# Mutations at the interface of a minibinder and 2-haloacid dehalogenase

A leucine flanked in sequence by two phenylalanines marks the site studied here on 2-haloacid dehalogenase from Alphaproteobacteria. Charged residues surround this hydrophobic patch, and a helical minibinder of 84 residues lay across it. All structures and binding effects described here were computed, not measured.

Target: MIDRLSAVVFDIGNVLVEWNPRFLYEQLIPDPDELTYFLENVVTLSWHTEHDRGRPFAEGVRILTEKFPHYADLIAAFDTRWNETIRGPVRDTVLLLERLAEHGTRVYGLTNFSTEKWPSFCRAFLFTDIFDGVVVSGQEGLVKPDPRIYQVAIQRFGLDPERTFYVDDRQENVDAANALGLRGHLFTGAGALERDLKAEGFL

Starting design: MSETAERIEELYEEILAYLESDDDEAASDIEANFAFIIGFLFSVRQSLDPERFEHPSDEQVDEIGEKLREKRARRLARRRAERR

In silico complex, binder last:
Amino acid sequence: MIDRLSAVVFDIGNVLVEWNPRFLYEQLIPDPDELTYFLENVVTLSWHTEHDRGRPFAEGVRILTEKFPHYADLIAAFDTRWNETIRGPVRDTVLLLERLAEHGTRVYGLTNFSTEKWPSFCRAFLFTDIFDGVVVSGQEGLVKPDPRIYQVAIQRFGLDPERTFYVDDRQENVDAANALGLRGHLFTGAGALERDLKAEGFL
Amino acid sequence: MSETAERIEELYEEILAYLESDDDEAASDIEANFAFIIGFLFSVRQSLDPERFEHPSDEQVDEIGEKLREKRARRLARRRAERR
Repeated sequence: MIDRLSAVVFDIGNVLVEWNPRFLYEQLIPDPDELTYFLENVVTLSWHTEHDRGRPFAEGVRILTEKFPHYADLIAAFDTRWNETIRGPVRDTVLLLERLAEHGTRVYGLTNFSTEKWPSFCRAFLFTDIFDGVVVSGQEGLVKPDPRIYQVAIQRFGLDPERTFYVDDRQENVDAANALGLRGHLFTGAGALERDLKAEGFL
Repeated sequence: MSETAERIEELYEEILAYLESDDDEAASDIEANFAFIIGFLFSVRQSLDPERFEHPSDEQVDEIGEKLREKRARRLARRRAERR
């Protein structure tokens, strides 16, 4: 059988693991209106993206605490209780990753993730050992959908974009991959991913 | 949180039973249980300490992780060799 698959590149958050700041803050903020306010105005995704770009958590906490001193303990929890924002693997996607590797397909990660939290993540989530390589945004000073981080992955892993499948749960990240000639897949679940991998000859 | 402690203990025993078995093929659910235990122990250990639930040490957990990695490595090497 001719191997049509050159490589598959996976996003990690909300593809291979469940990640949501609500997993932490639902425990700490019982009132749903206050929880919504806090996540939309205090510990926001745009504030956290700077950690994925390389900002130390201690600095981000300090900056935000200066703006919201009455939320100091809740803000600090984002750093000290980081692991509670991650709720176990997406088991069916991890099974697909394992099947790709077992078939000899090269598999890589391209993740918006902080440098600080990455080693402990790998210790807990053993499937990270399956990857032939991972580009971690915090280590590069770049985040998706910036085309430069995709170019880092293409160069470092020796990817042929037209023979590389790219999996991400965010449309803007898929669009950026497609613009560079990668074969993007918007992740909506393992079932749809499996069907597309089979249709393209990857499984 | 005795219900949570009982769940962690149950999952830990499942991992130990798997490690004692000759089966290298059923790793995915076991590795998910491992990730849950690691995440739970690091993230909520203080809330469980008042009940004095006896968790494996960090060293025991790291040893289990290494053994699970060895089982995975053998499985992948076997599968990849079959395709050459």

The binder's second and third helices faced the target, meeting at its central leucine, Leu126. Each design was made from, and compared with, the best design so far, initially the starting design. All mutations are in the binder.

(1) Arg72Trp replaced a third-helix arginine that formed a salt bridge with target Glu98 and rested against Ile130. The design ranked far lower and could not be placed reliably on the target. A rigid, neutral indole probably could not reproduce arginine's fit and charge pairing.

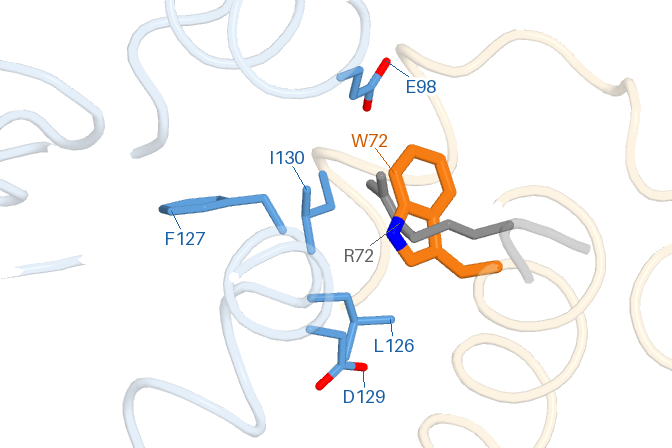
Arg72Trp near target Glu98, Leu126 and Ile130, with the old side chain gray, the new one orange and target residues blue. The close-ups each come from a single predicted structure, whose polar contacts are dashed; only those that persist from model to model count as bonds in the text.

(2) Arg79Met changed a residue farther along that helix, lying against target Glu102. The calculation strongly disfavored it and left its position uncertain. Methionine preserves much of the length but no charge, suggesting that attraction to the glutamate mattered.

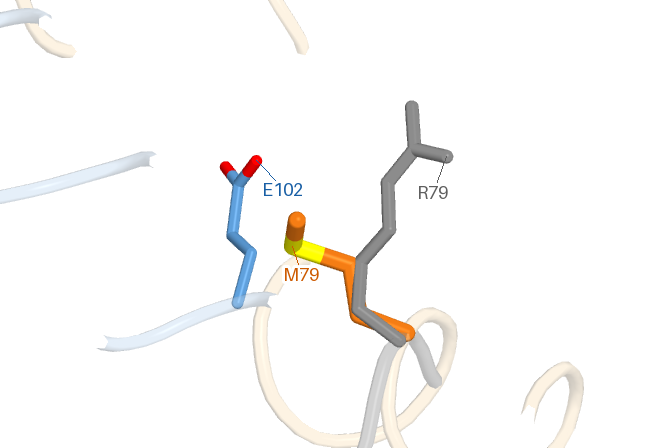
Arg79Met, overlaid on the earlier pose, near target Glu102.

(3) Ala35Val enlarged a second-helix residue in contact with target Phe125. This design scored far below the starting design, without a dependable binding mode. Valine's branch may have crowded a close approach to the target.

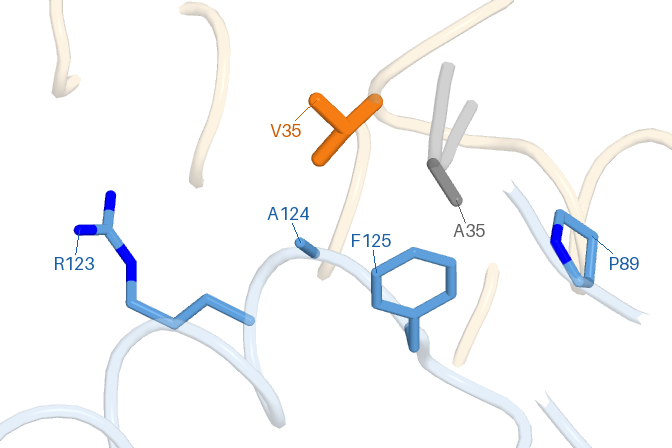
Ala35Val near target Pro89, Ala124 and Phe125.

(4) Gln46Asn shortened a residue at the end of the second helix that had no lasting target contact. The design was predicted to bind more tightly and became the best design so far. Asn46 lay against target Thr80 and hydrogen-bonded to its backbone, while binder Arg72 gained contact with Phe127. The shorter amide probably suited the distance to Thr80.

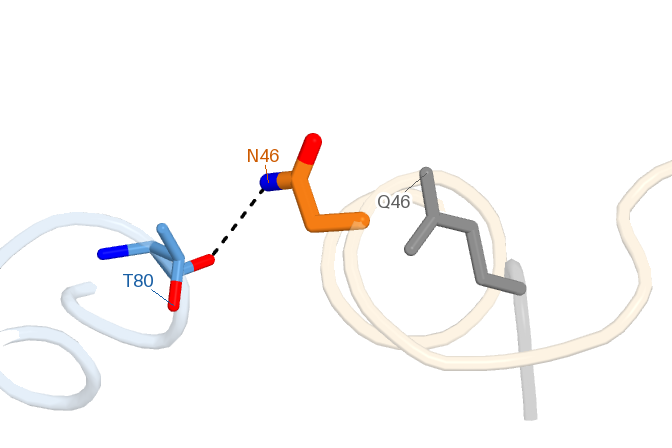
Gln46Asn near target Thr80, with the old binder overlaid on the new pose.

(5) Arg75Gln altered a third-helix arginine that was also paired with target Glu98. Predicted binding was much weaker, and no convincing complex emerged. Glutamine can hydrogen-bond, but this acidic region apparently called for a positive charge.

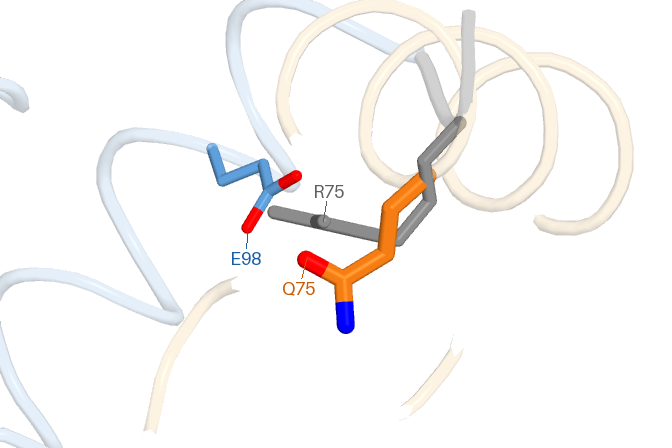
Arg75Gln, overlaid on the earlier pose, near target Glu98.

(6) Asp62Leu replaced the third-helix partner in a salt bridge with target Arg123. It ranked far below the best design so far, and its placement was unresolved. Leucine likely left the arginine without a compensating charge.

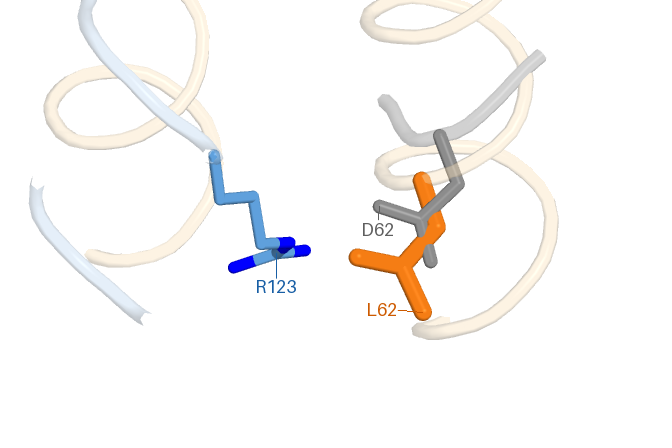
Asp62Leu, overlaid on the earlier pose, near target Arg123.

(7) Glu31Val changed a second-helix glutamate that only grazed target Leu126. The design scored far lower, with no trustworthy orientation. So slight a contact does not explain the result, although valine's poor helix propensity may have contributed.

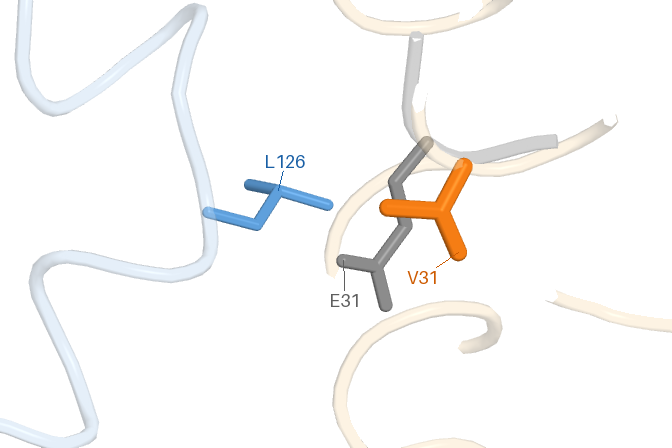
Glu31Val, overlaid on the earlier pose, near target Leu126.

(8) Leu68Met exchanged a third-helix side chain resting on target Leu126. The calculation strongly disfavored this conservative change and gave no reliable complex. Hydrophobicity alone seemed insufficient, perhaps because leucine's branched shape fitted better than a flexible chain.

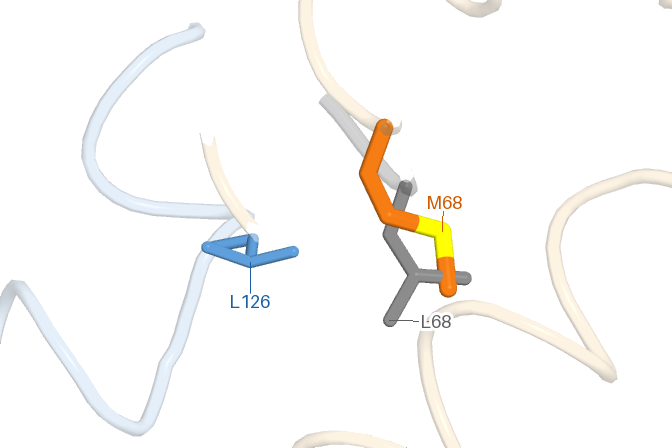
Leu68Met near target Leu126.

(9) Phe34Asn + Asp58Leu + Val61Leu + Arg72Met altered both interface helices. Phe34 had covered target Ala124 and Leu126, Asp58 had paired with Arg123, and Val61 had brushed that arginine. Arg72 had hydrogen-bonded to the Leu126 backbone and contacted Leu126, Phe127 and Ile130. The design ranked far lower and could not be positioned with confidence. Losing hydrophobic cover and polar partners together was a plausible cause, but individual effects could not be separated.

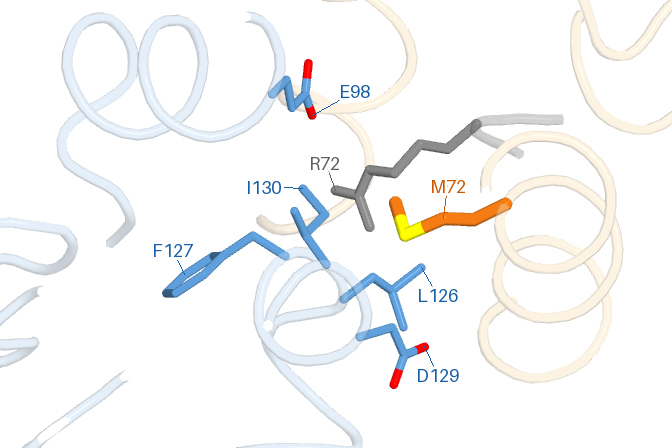
Arg72Met near target Glu98, Leu126, Phe127 and Ile130.

(10) Leu76Ala trimmed a third-helix residue lying against target Glu102. The design was predicted to bind more weakly. Alanine still reached Glu102, but binder Arg83 lost its hydrogen bond to His103, so leucine's bulk may have helped seat this end of the helix.

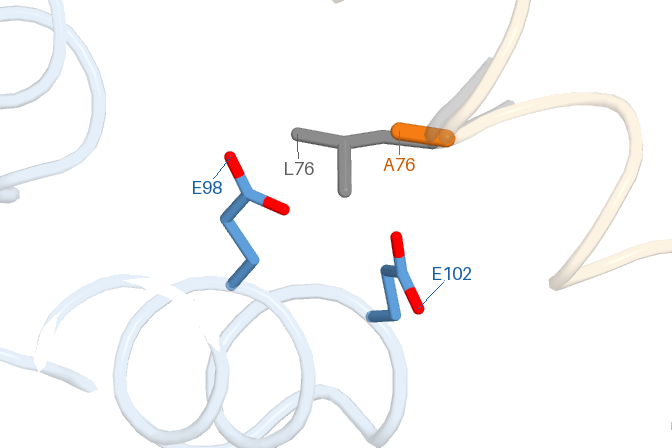
Leu76Ala near target Glu98 and Glu102.

(11) Ser28Leu enlarged a residue early in the second helix that lightly touched target Arg91. It scored above the best design so far and was carried forward. Leu28 nestled against Arg91, Leu95 and Glu98. The added nonpolar contact probably outweighed the accompanying loss of the hydrogen bond from binder Asn46 to the Thr80 backbone.

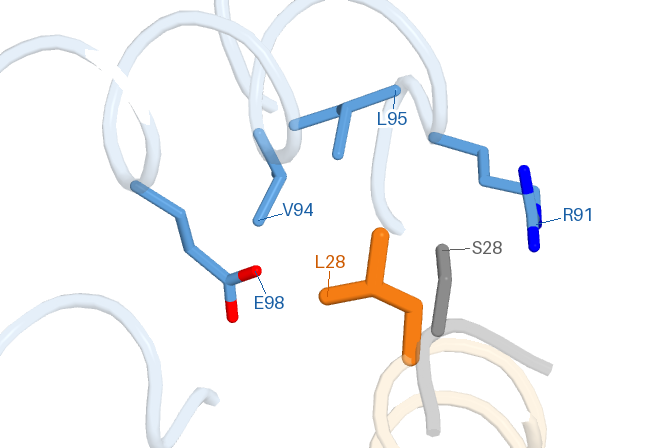
Ser28Leu near target Arg91, Val94, Leu95 and Glu98.

(12) Gly65Asp added a side chain where the third helix skimmed target Leu126. The design was strongly disfavored, and its binding mode remained uncertain. There may have been little room, and a carboxylate is a poor neighbor for leucine.

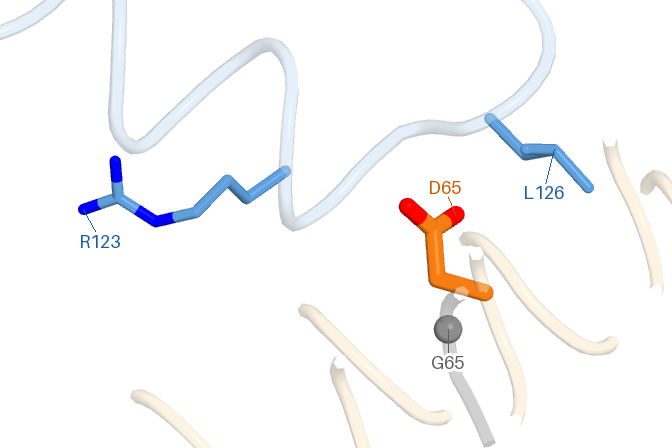
Gly65Asp near target Arg123 and Leu126.

(13) Glu31Ile revisited the glutamate that now rested on target Leu126, close to the like-charged Glu98. Predicted binding was far weaker, with no dependable placement, despite removal of the apparent repulsion. Isoleucine and valine both branch next to the backbone, which may not suit this helical position; the contacts offered no clear explanation.

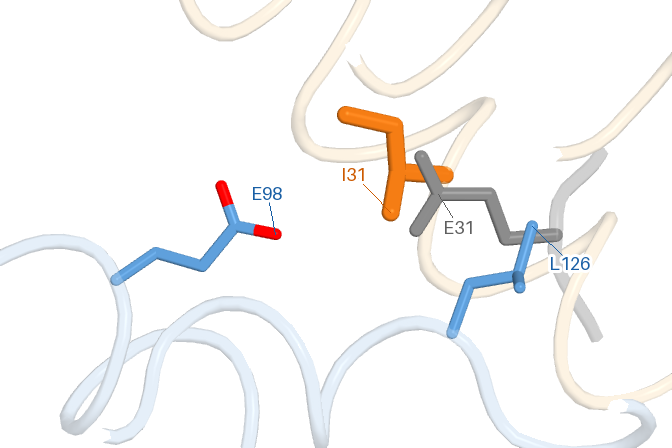
Glu31Ile near target Glu98 and Leu126.

(14) Leu28Ser + Val44Thr + Leu76Arg + Arg80Ala combined a reversion with other changes in both interface helices. Leu28 had contacted target Arg91, Leu95 and Glu98, while Val44 had no regular partner. Leu76 had lain against Ala101 and Glu102, and Arg80 had touched Glu102 and hydrogen-bonded to the Ala101 backbone. The design ranked far lower. Ser28 and Arg76 made only glancing contacts, and Thr44 and Ala80 made no lasting ones. Binder Ser43 also lost a hydrogen bond to Glu84, Arg72 lost Ile130, and Arg79 lost Glu102. The interface seemed to loosen broadly, with no single mutation identifiable as the cause.

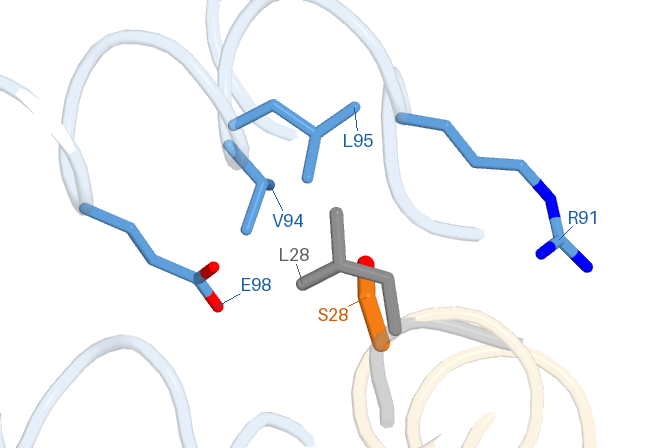
Leu28Ser near target Arg91, Leu95 and Glu98.

(15) Arg72Lys kept the charge of the residue that paired with target Glu98 and contacted Phe127 and Ile130. It scored far below the best design so far. Lysine retained the salt bridge and the Ile130 contact but missed Phe127; binder Ile38 also lost Arg123, and Leu76 lost Ala101. Together with the tryptophan result, this suggested a need for both arginine's charge and its long, flat-tipped shape.

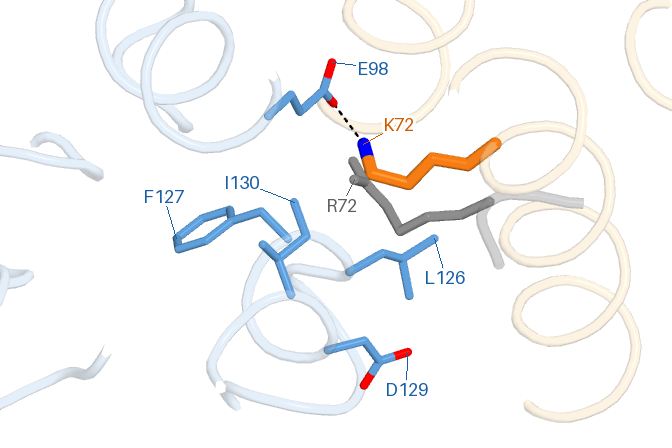
Arg72Lys near target Glu98, Phe127 and Ile130.

(16) Glu14Arg + Ala26Asn + Ile38Val + Phe40Lys changed the first helix, the following loop and the second helix. Only Ile38 had made steady contact, with target Arg123 and Ala124. The calculation favored this design, and all four mutations were kept. Lys40 formed a salt bridge with Glu84, Val38 retained only Ala124, and Arg14 and Asn26 remained off the interface. The new charge pair was a plausible contributor, but it was not tested alone.

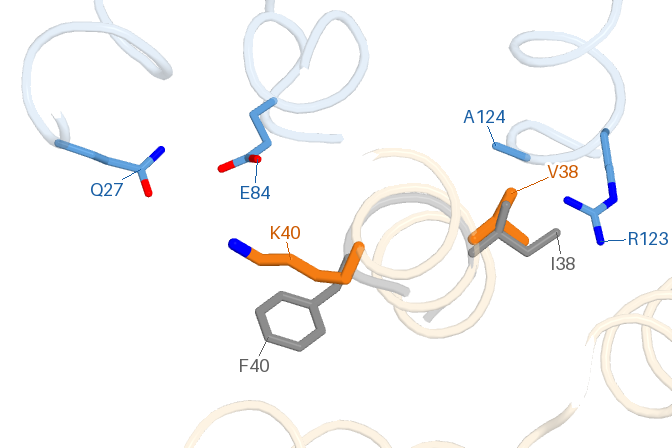
Ile38Val + Phe40Lys with target Glu84, Arg123 and Ala124.

Design 16 was the best overall, carrying Glu14Arg + Ala26Asn + Ser28Leu + Ile38Val + Phe40Lys + Gln46Asn. It ranked far above the starting design, and its interface was predicted with confidence.

Final design: MSETAERIEELYERILAYLESDDDENALDIEANFAFIVGKLFSVRNSLDPERFEHPSDEQVDEIGEKLREKRARRLARRRAERR

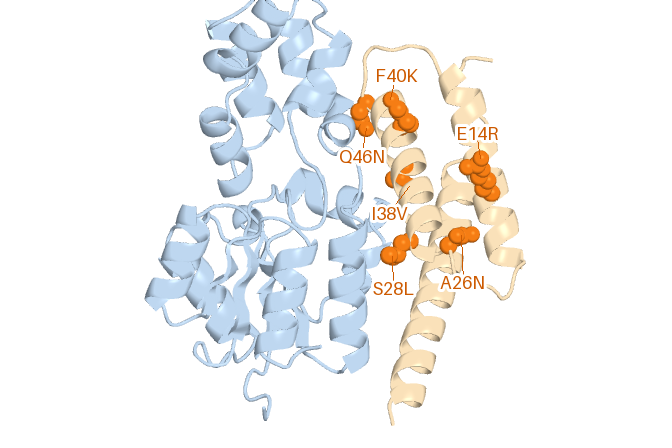
The final complex, with the target pale blue, the binder pale orange and side chains that differ from the start as orange spheres.

The predictions favored a close-fitting hydrophobic center around target Leu126 and Phe125, formed by binder Leu68, Phe34 and a small Ala35, with glycine at 65. Along the third helix they favored arginines at 72 and 75 facing target Glu98, arginine at 79 and leucine at 76 facing Glu102, and aspartate at 62 facing Arg123. On the second helix they favored leucine at 28 against target Arg91 and Leu95, and asparagine at 46 beside Thr80. Lysine at 40, opposite Glu84, had support only in combination.

The changes to avoid, by these calculations, were neutralizing the charged partners, adding bulk at 35 or 65, trimming Leu76 and placing valine or isoleucine at 31. Even lysine for Arg72 and methionine for Leu68 were disfavored. The predicted gains came mainly where the binder had made little or no contact, with the established core left largely intact.